# Mutating a nanobody against a DUF2249 domain-containing protein

Target, a DUF2249 domain-containing protein from Actinomycetota: MNQPVEILPTAPQPAEPAGHACGCGGHDDADPVLDVRTIPHAIRHATVFGAFDAIAPGGSLVIVAPHAPRPLLAQLAERAPVDVEYLVEGPDAWHVRITRRTVD

Starting nanobody binder, numbered sequentially along the chain: QVQLQESGGGLVQAGGSLRLSCAASGSIDNILNMGWYRQAPGKQRELVAAITTAGRAAYANSVKGRFTISRDNAANTVYLQMNSLKPEDTAVYYCNVKLLGPSYGDRDYWGQGTQVTVSS

Structure prediction before any mutation:
């Protein structure tokens, strides 16, 4: 039981602390982003393949990686015809857009 | 460098068939996919079909059921079997090989183009 002695009408509740940043934003317009740097190495390929397979034809996935992910890109390209665009080419992070080539 | 040798175009009556071939040679270690595009006069080049080294294919909606893409991995050759041809299929057809470049995403290599003309 804490002291109920504070009488401030604007008690410093964490009602609107910046640390609670809302995840609702203009992300609906953007390609999904998968940051593989945060994925344990043991499950990285399975996670990326699952995300890629969920992308509709014509859709894109952005992969964020610590190095150019060329072996992973080659494996993804076996799953469907793709276009590959490097959005950010390091040195700290590589952002790579993979688009499943559309038919419609 | 990548060299592409296309063949198989020509003039055909509506309802007929043609088969296009394209052999790739040179520095082809990093092929992502091979395919065919086409361009009619005054129109943008459009994807017709593409295929991965594993044989996974994608087709433009306008050609599904009539065209079949295939490849021979040992010969690095892609084929387009075109059946039930229509006058709207008239275009220059280009072989495309897409490779993963060393630094900047993919790179496209293009054949010289082969004319397909469907009469009637």
């Amino acid at each position: 039981m804490n002291q109920p002695v504070e009488i401030l009408p604007t008690a410093p509740q964490p009602a609107e602390p910046a640390g609670h940043a809302c995840g609702c934003g203009g992300h609906d317009d953007a390609d999904p982003v998968l940051d593989v740097r945060t994925i344990p190495h043991a499950i990285r390929h399975a996670t990326v393949f699952g995300a890629f397979d969920a992308i509709a034809p014509g859709g894109s996935l952005v992969i964020v990686a610590p190095h150019a992910p060329r072996p992973l890109l080659a494996q993804l390209a076996e799953r469907a015809p793709v276009d590959v665009e490097y959005l950010v080419e390091g040195p700290d992070a590589w952002h790579v857009r993979i688009t499943r080539r559309t038919v419609d | 460098q990548v060299q592409l040798q296309e063949s198989g175009g020509g003039l055909v009556q509506a309802g007929g068939s043609l088969r296009l071939s394209c052999a790739a040679s040179g520095s082809i270690d990093n092929i992502l996919n091979m395919g065919w595009y086409r361009q009619a006069p005054g129109k943008q080049r459009e994807l017709v079909a593409a295929i991965t080294t594993a044989g996974r294919a994608a087709y433009a909606n306008s050609v599904k059921g009539r065209f079949t893409i295939s490849r021979d991995n040992a010969a690095n050759t892609v084929y387009l079997q075109m059946n039930s041809l229509k006058p709207e299929d008239t275009a220059v057809y280009y072989c495309n090989v897409k490779l993963l470049g060393p630094s900047y995403g993919d790179r496209d290599y293009w054949g010289q183009g082969t004319q397909v003309t469907v009469s009637s």

All structures and binding outcomes here are computed predictions, and none has been measured.

## L100N + P102K + D106S

In the binder's CDR3, L100 packs against target R70, L73 and V84, P102 grazes R70, and D106 hydrogen-bonds to the backbone of target V84. Does this mutant attach better than the starting design?

Result: No, it is predicted to attach far less well, with no reliable pose. Asparagine may suit the largely hydrophobic patch under L100 poorly, though the other mutations could also contribute.

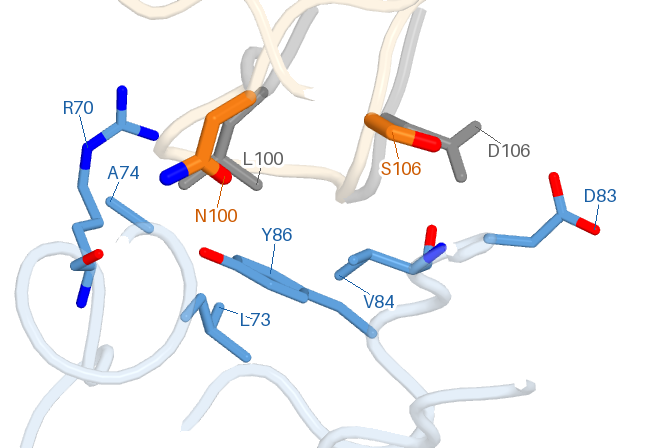
L100N and D106S overlaid on the earlier pose near target R70, L73, D83 and V84, with old side chains gray, new ones orange and target residues blue. Dashes in these pictures mark polar contacts in a single prediction; the text follows the consensus of the predictions, so the two can differ.

## A58I + P102D

Binder A58, in CDR2, rests on target P81, while P102 lightly touches target R70. How does the mutant compare with the best design so far?

Result: It is predicted to bind much worse. No dependable pose emerges. Losing proline may loosen CDR3, but the two mutations cannot be judged separately.

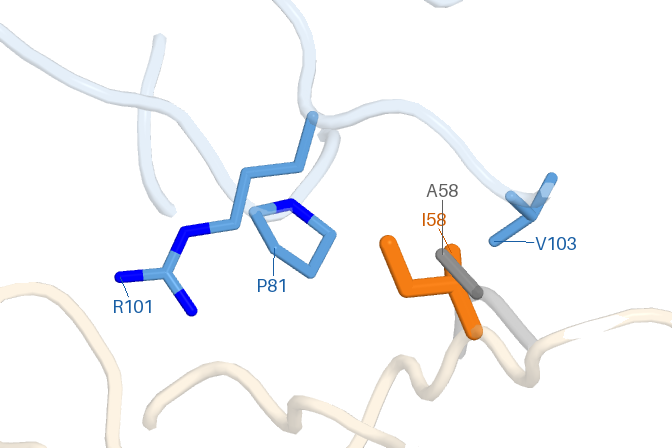
A58I beside target P81, R101 and V103.

## K98H + S103E

In CDR3, binder K98 forms a salt bridge with target D83, and S103 brushes target R70, Y86 and E89. Does the mutant retain, exceed or fall short of the best binding so far?

Result: It falls short in the prediction, and its placement is uncertain. Histidine, shorter and mostly neutral, is probably a poor partner for D83, and the new glutamate could repel target E89.

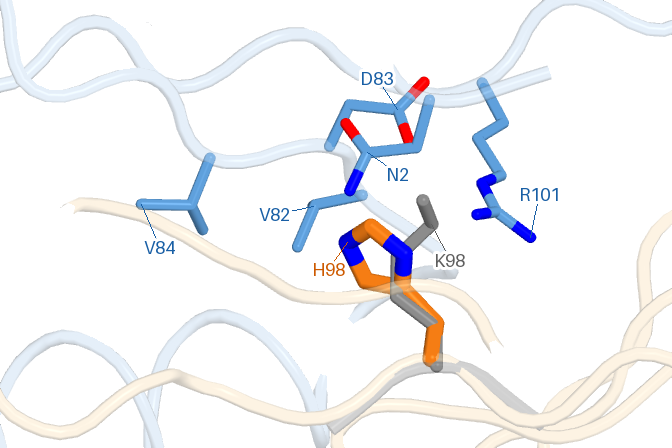
K98H with target V82, D83, V84 and R101.

## L100A + G101A

Binder L100 covers target L73 and V84, and both it and G101 hydrogen-bond to target R70 through their backbones. Should we expect binding to stay intact or change?

Result: Expect a large change for the worse. The model finds no convincing pose. Alanine plausibly leaves the leucine's patch underfilled, although G101A is not tested alone.

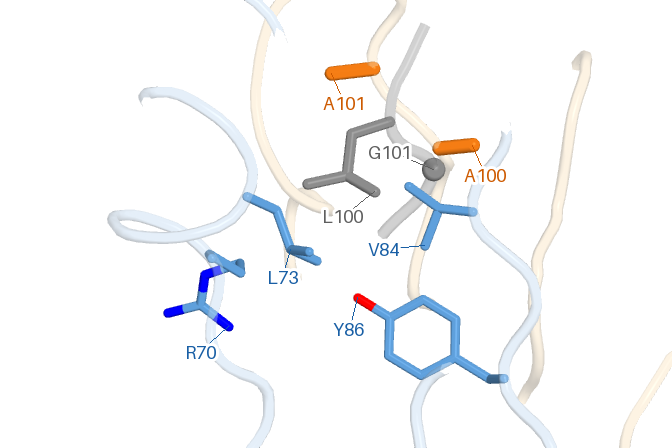
L100A and G101A near target R70, L73, V84 and Y86.

## L32F + R56F

Binder L32, in CDR1, lies against target A77 and V84, and R56, in CDR2, against target R79. Do two phenylalanines make the binder attach better?

Result: No, predicted attachment is much weaker, with no settled pose. A rigid ring may fit poorly where leucine sat, and R56F also strips a charge from the binder's surface.

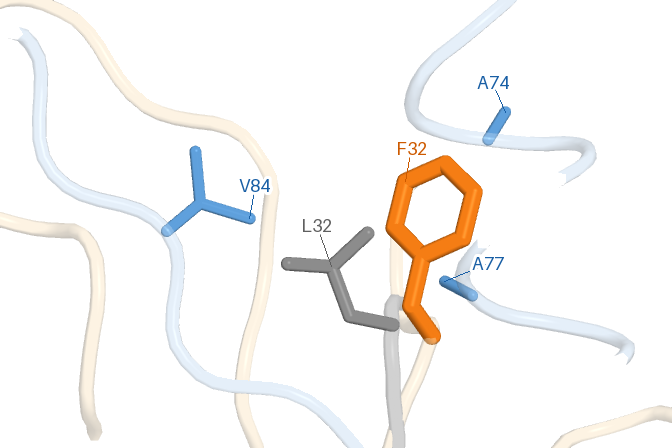
L32F overlaid on the earlier pose near target A74, A77 and V84.

## I51L + L100W

Binder I51, in CDR2, scarcely reaches target P81, whereas L100 sits on target R70, L73 and V84. How does the mutant compare with the best design so far?

Result: Its predicted binding is far worse, and it cannot be placed reliably. Tryptophan is hydrophobic but may be too bulky here; I51L could also disturb CDR2.

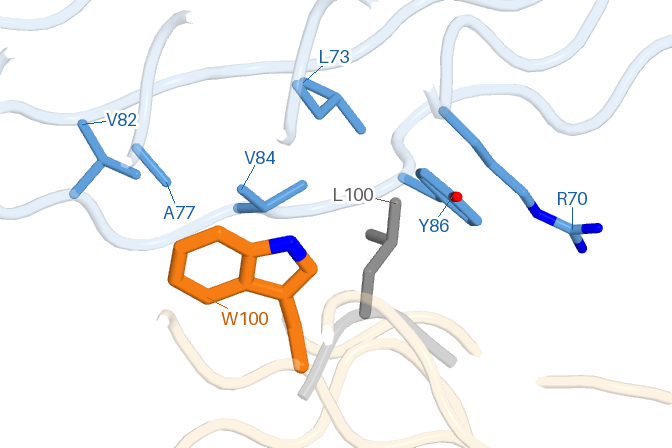
L100W among target R70, L73, A77, V84 and Y86.

## T53S + G101R + Y104G

Binder T53 grazes target E78, the backbone of G101 hydrogen-bonds to target R70, and Y104 skims target Y86 and E89. Does the mutant retain, exceed or fall short of the best binding so far?

Result: It exceeds it by a wide predicted margin, and all three mutations carry forward. Binder G104 now makes a backbone hydrogen bond to target E89. S53 still grazes E78, and binder R101 only brushes target R70 and Y86, without the earlier hydrogen bond. Glycine may let CDR3 bend toward E89, but no mutation can take sole credit.

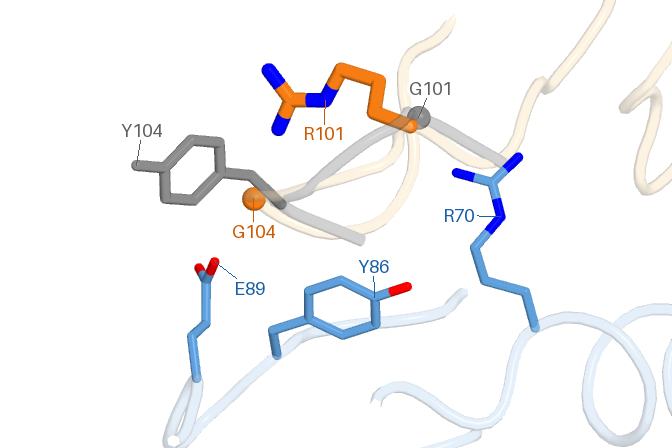
Y104G and G101R beside target R70, Y86 and E89.

## P102V + G105R

Binder P102 lightly touches target R70 and Y86, and G105 lightly touches target V84 and Y86. Should we expect binding to stay intact or change?

Result: Expect it to weaken. V102 packs against target R70, R105 only skims target V84, E85 and Y86, and binder K98 loses its packing on target R101. Proline and glycine may matter more for loop shape than for contact.

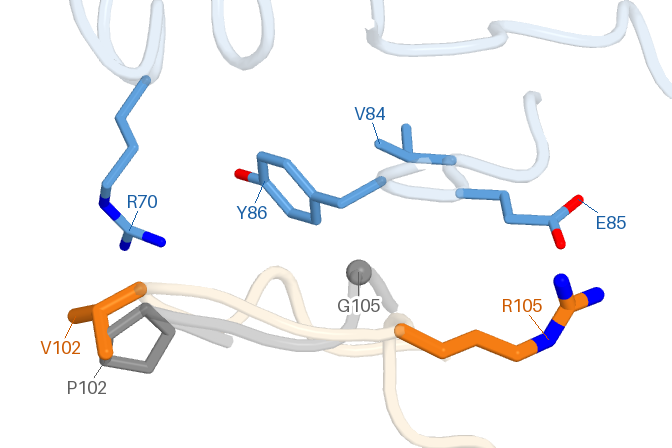
P102V and G105R near target R70, V84, E85 and Y86.

## Y59F + N96I + D106W

Binder Y59 brushes target V103 and D104, and N96 now only grazes target R101. Binder D106 hydrogen-bonds to target V84 but sits near the like-charged D83. Does the mutant attach better?

Result: No, it is predicted to attach about as before, and it is not kept. The pose shifts, with W106 packing on target A77, V82, V84 and Y86 and making a backbone hydrogen bond to Y86. F59 grazes target T102, and I96 has no lasting contact. Binder N33 and Y37 lose their hydrogen bonds to target R101, so gains and losses may cancel.

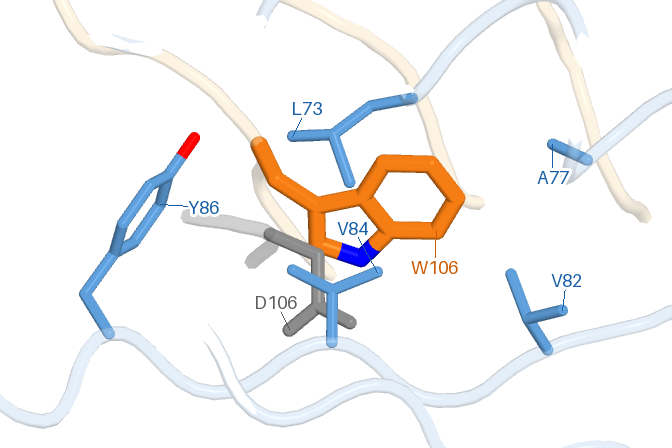
D106W near target A77, V82, V84 and Y86, with the old binder overlaid on the new pose.

## I51L + L100D

Binder I51 is at the fringe of target P81, and L100 now packs against target R70, L73, V84 and Y86. How does the mutant compare with the best design so far?

Result: It is predicted to bind far worse, without a trustworthy pose. Burying a carboxylate against L73 and V84 is probably costly even with R70 nearby, though I51L is again present.

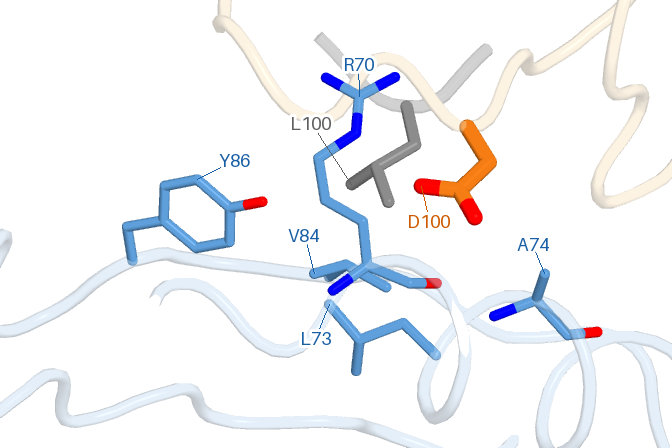
L100D overlaid on the earlier pose near target R70, L73, V84 and Y86.

## N33I + S53Y + L100E

Binder N33, in CDR1, packs on target P81 and hydrogen-bonds to target R101 and the V82 backbone. Binder S53 grazes target E78, and L100 covers the patch around target L73. Does the mutant retain, exceed or fall short of the best binding so far?

Result: It falls far short in the model, with no clear pose. Isoleucine's side chain cannot hydrogen-bond, and glutamate brings charge to a hydrophobic patch; either could be responsible.

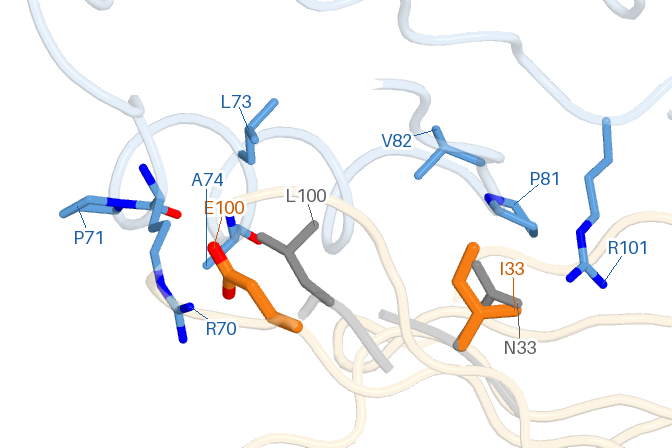
L100E and N33I overlaid on the earlier pose near target R70, L73, P81, V82 and R101.

## T52S + G105K + D108R

Binder T52, in CDR2, nestles against target A77, E78, A80 and P81 and hydrogen-bonds to the E78 backbone. In CDR3, G105 skims target V84 and Y86, and D108 has no lasting contact. Should we expect binding to stay intact or change?

Result: Expect a steep decline. The pose is unresolved. Serine keeps the hydroxyl but loses a methyl that may aid packing, and the added positive charges could unsettle CDR3.

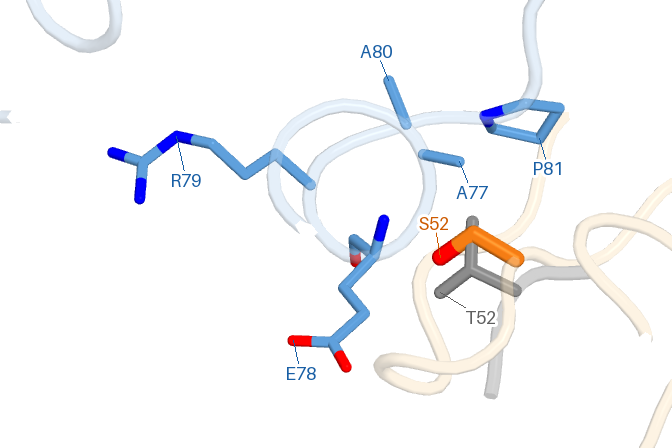
T52S overlaid on the earlier pose beside target A77, E78, A80 and P81.

## T52I + Y59N

Binder T52 both packs and hydrogen-bonds at the helix end around target E78, while Y59 brushes target V103 and D104. Does the mutant attach better?

Result: No, it is predicted to attach less well, and in a different pose. I52 lies against target I43 and A46, and N59 has no stable contact. The original site may need threonine's hydroxyl and compact shape together, although Y59N clouds that inference.

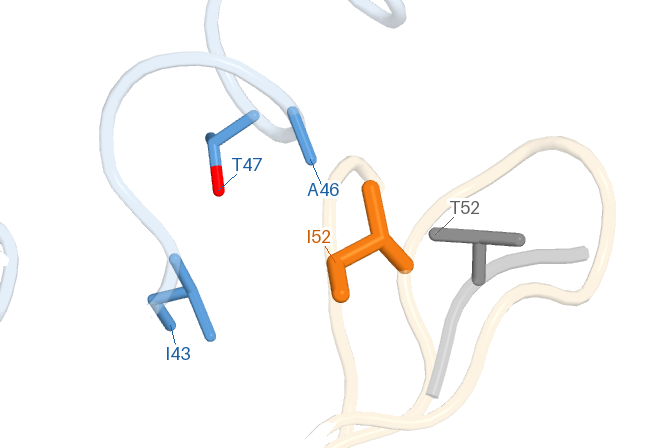
T52I near target I43, A46 and T47, with the old binder overlaid on the new pose.

## A54K + G104Y + G105V

Binder A54, in CDR2, rests on target E78, G104 hydrogen-bonds to target E89 through its backbone, and G105 skims target V84 and Y86. How does the mutant compare with the best design so far?

Result: It is predicted to bind worse. K54 still packs on E78, Y104 trades the E89 bond for packing on target W94, and V105 grazes Y86. The pose shifts, and binder N33 and Y37 lose their hydrogen bonds to target R101. Replacing both glycines may restrict CDR3 too much.

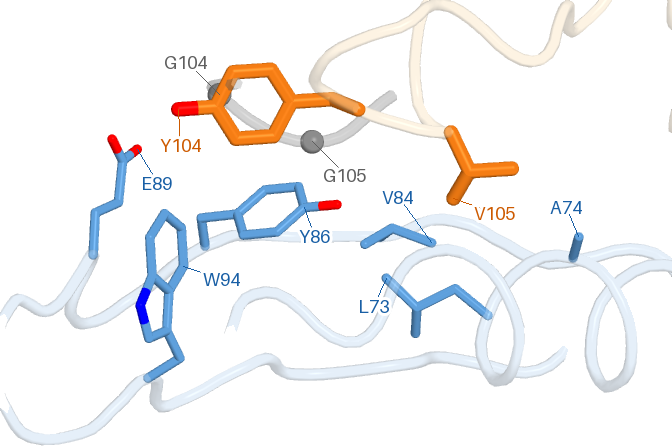
G104Y and G105V near target V84, Y86, E89 and W94, with the old binder overlaid on the new pose.

## D29S + S53T

Binder D29, in CDR1, makes no lasting target contact. S53, which returns here to the original threonine, grazes target E78. Does the mutant retain, exceed or fall short of the best binding so far?

Result: It exceeds it in the prediction, and both mutations carry forward. Neither position changes its contacts. Elsewhere, binder R101 gains a backbone hydrogen bond to target Y86, while some packing on target A77 and R101 is lost. The contacts do not clearly explain the improvement.

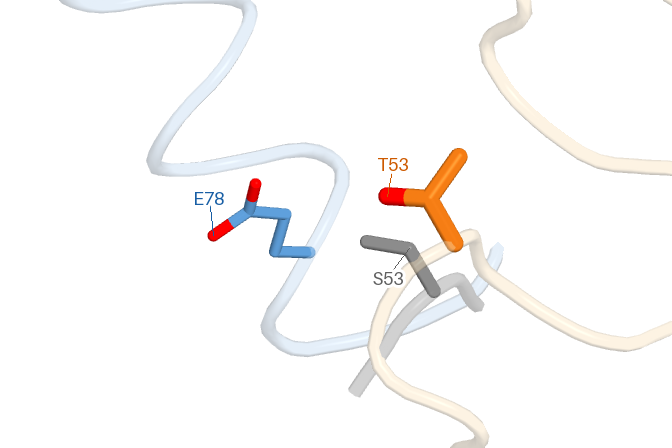
S53T beside target E78.

## A54S + K98I + G105I

Binder A54 packs on target E78, and G105 skims target V84 and Y86. Binder K98 pairs with target D83 while lying near the like-charged target R101. Should we expect binding to stay intact or change?

Result: Expect it to become much weaker. S54 gains hydrogen bonds to E78, but I98 only brushes target V82, D83 and R101, and I105 grazes target E89. Binder T52 loses its bond to the E78 backbone, and L32 and L100 slip off target V84. The missing salt bridge is a likely contributor, in line with the K98H mutant.

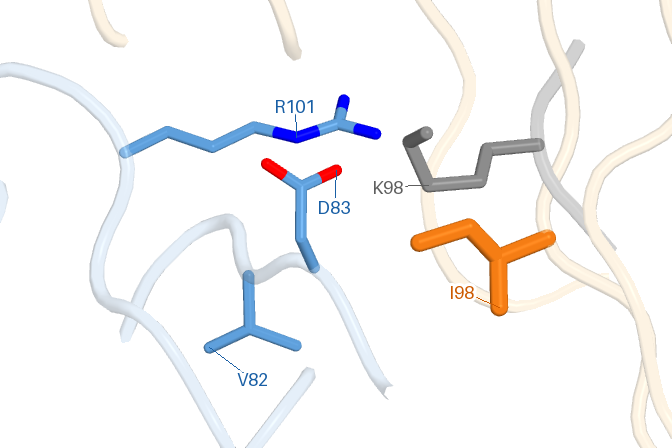
K98I near target V82, D83 and R101.

## A58I + Y59V

Binder A58 now packs on target V103, and Y59 lightly touches target D104. Does the mutant attach better?

Result: Yes, it is predicted to attach better, and both mutations carry forward. I58 spreads across target P81, R101, T102 and V103, while V59 grazes V103. Binder L32 and T52 regain target A77, and K98 packs on target R101 again. Isoleucine probably fills space that alanine left open. Its earlier poor showing may reflect P102D or the different background.

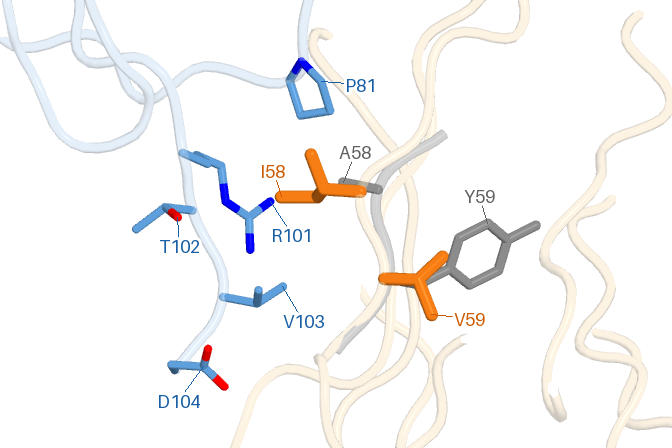
A58I and Y59V beside target P81, R101, T102, V103 and D104.

## N33D + I51F + G104A

Binder N33 hydrogen-bonds to target R101 and the V82 backbone, I51 grazes target P81, and the G104 backbone bonds to target E89. How does the mutant compare with the best design so far?

Result: It is predicted to bind much worse, and no credible pose is found. Aspartate might attract target R101, but it cannot donate a side-chain hydrogen bond as asparagine can. Extra bulk at 51 or 104 may also hurt.

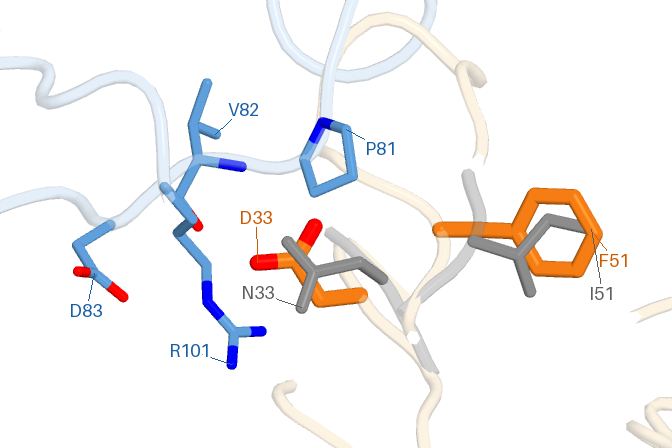
N33D and I51F overlaid on the earlier pose near target P81, V82, D83 and R101.

## I51L + V59I + S103Q

All three binder residues make only glancing contact: I51 with target P81, V59 with target V103, and S103 with target Y86 and E89. Does the mutant retain, exceed or fall short of the best binding so far?

Result: It falls far short in the prediction, with its position undetermined. Such light contacts do not explain this. Every mutant altering I51 fares badly, suggesting a structural role, but none alters it alone.

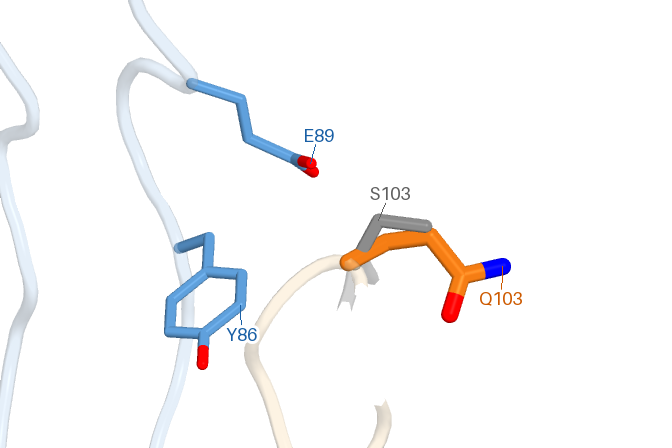
S103Q overlaid on the earlier pose near target Y86 and E89.

## The overall best design

The best design carries D29S + A58I + Y59V + G101R + Y104G. It is predicted to bind far better than the starting nanobody, with a confidently modelled interface.

Final sequence: QVQLQESGGGLVQAGGSLRLSCAASGSISNILNMGWYRQAPGKQRELVAAITTAGRAIVANSVKGRFTISRDNAANTVYLQMNSLKPEDTAVYYCNVKLLRPSGGDRDYWGQGTQVTVSS

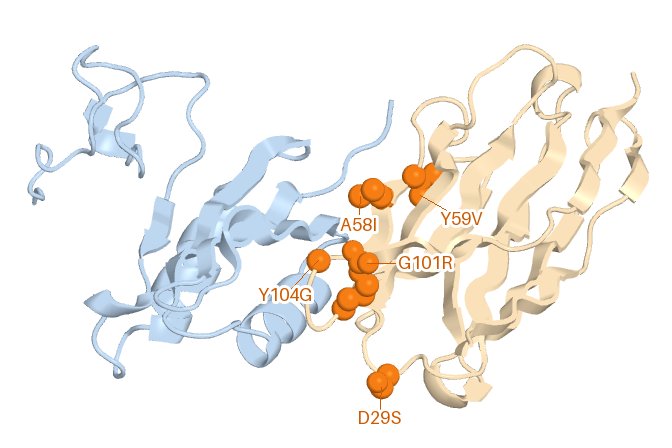
The final complex, with the target pale blue, the binder pale orange and side chains that differ from the start shown as orange spheres.

## What this target wants from a binder

The predictions favor medium-sized hydrophobic side chains at three binder positions: L100 on target L73, V84 and Y86, L32 on target A77 and V84, and I58 across target P81 and R101 to V103.

They also favor specific polar partners: K98 for target D83, N33 for target R101 and the V82 backbone, Y37 for target R101, and T52 for the E78 backbone. CDR3 adds backbone hydrogen bonds, from binder R101 to target Y86, G104 to target E89, and D106 to target V84. Binder P102, G104 and G105 may help the loop take that shape, while position 106 accepts tryptophan in one mutant with a shifted pose.

The predictions argue against polar, charged, tiny or very bulky residues at binder position 100, against losing the lysine at 98, and against replacing N33, I51 or T52. Because every mutant combines mutations, these preferences remain inferences, best supported at position 100, where five different replacements all accompany large predicted losses.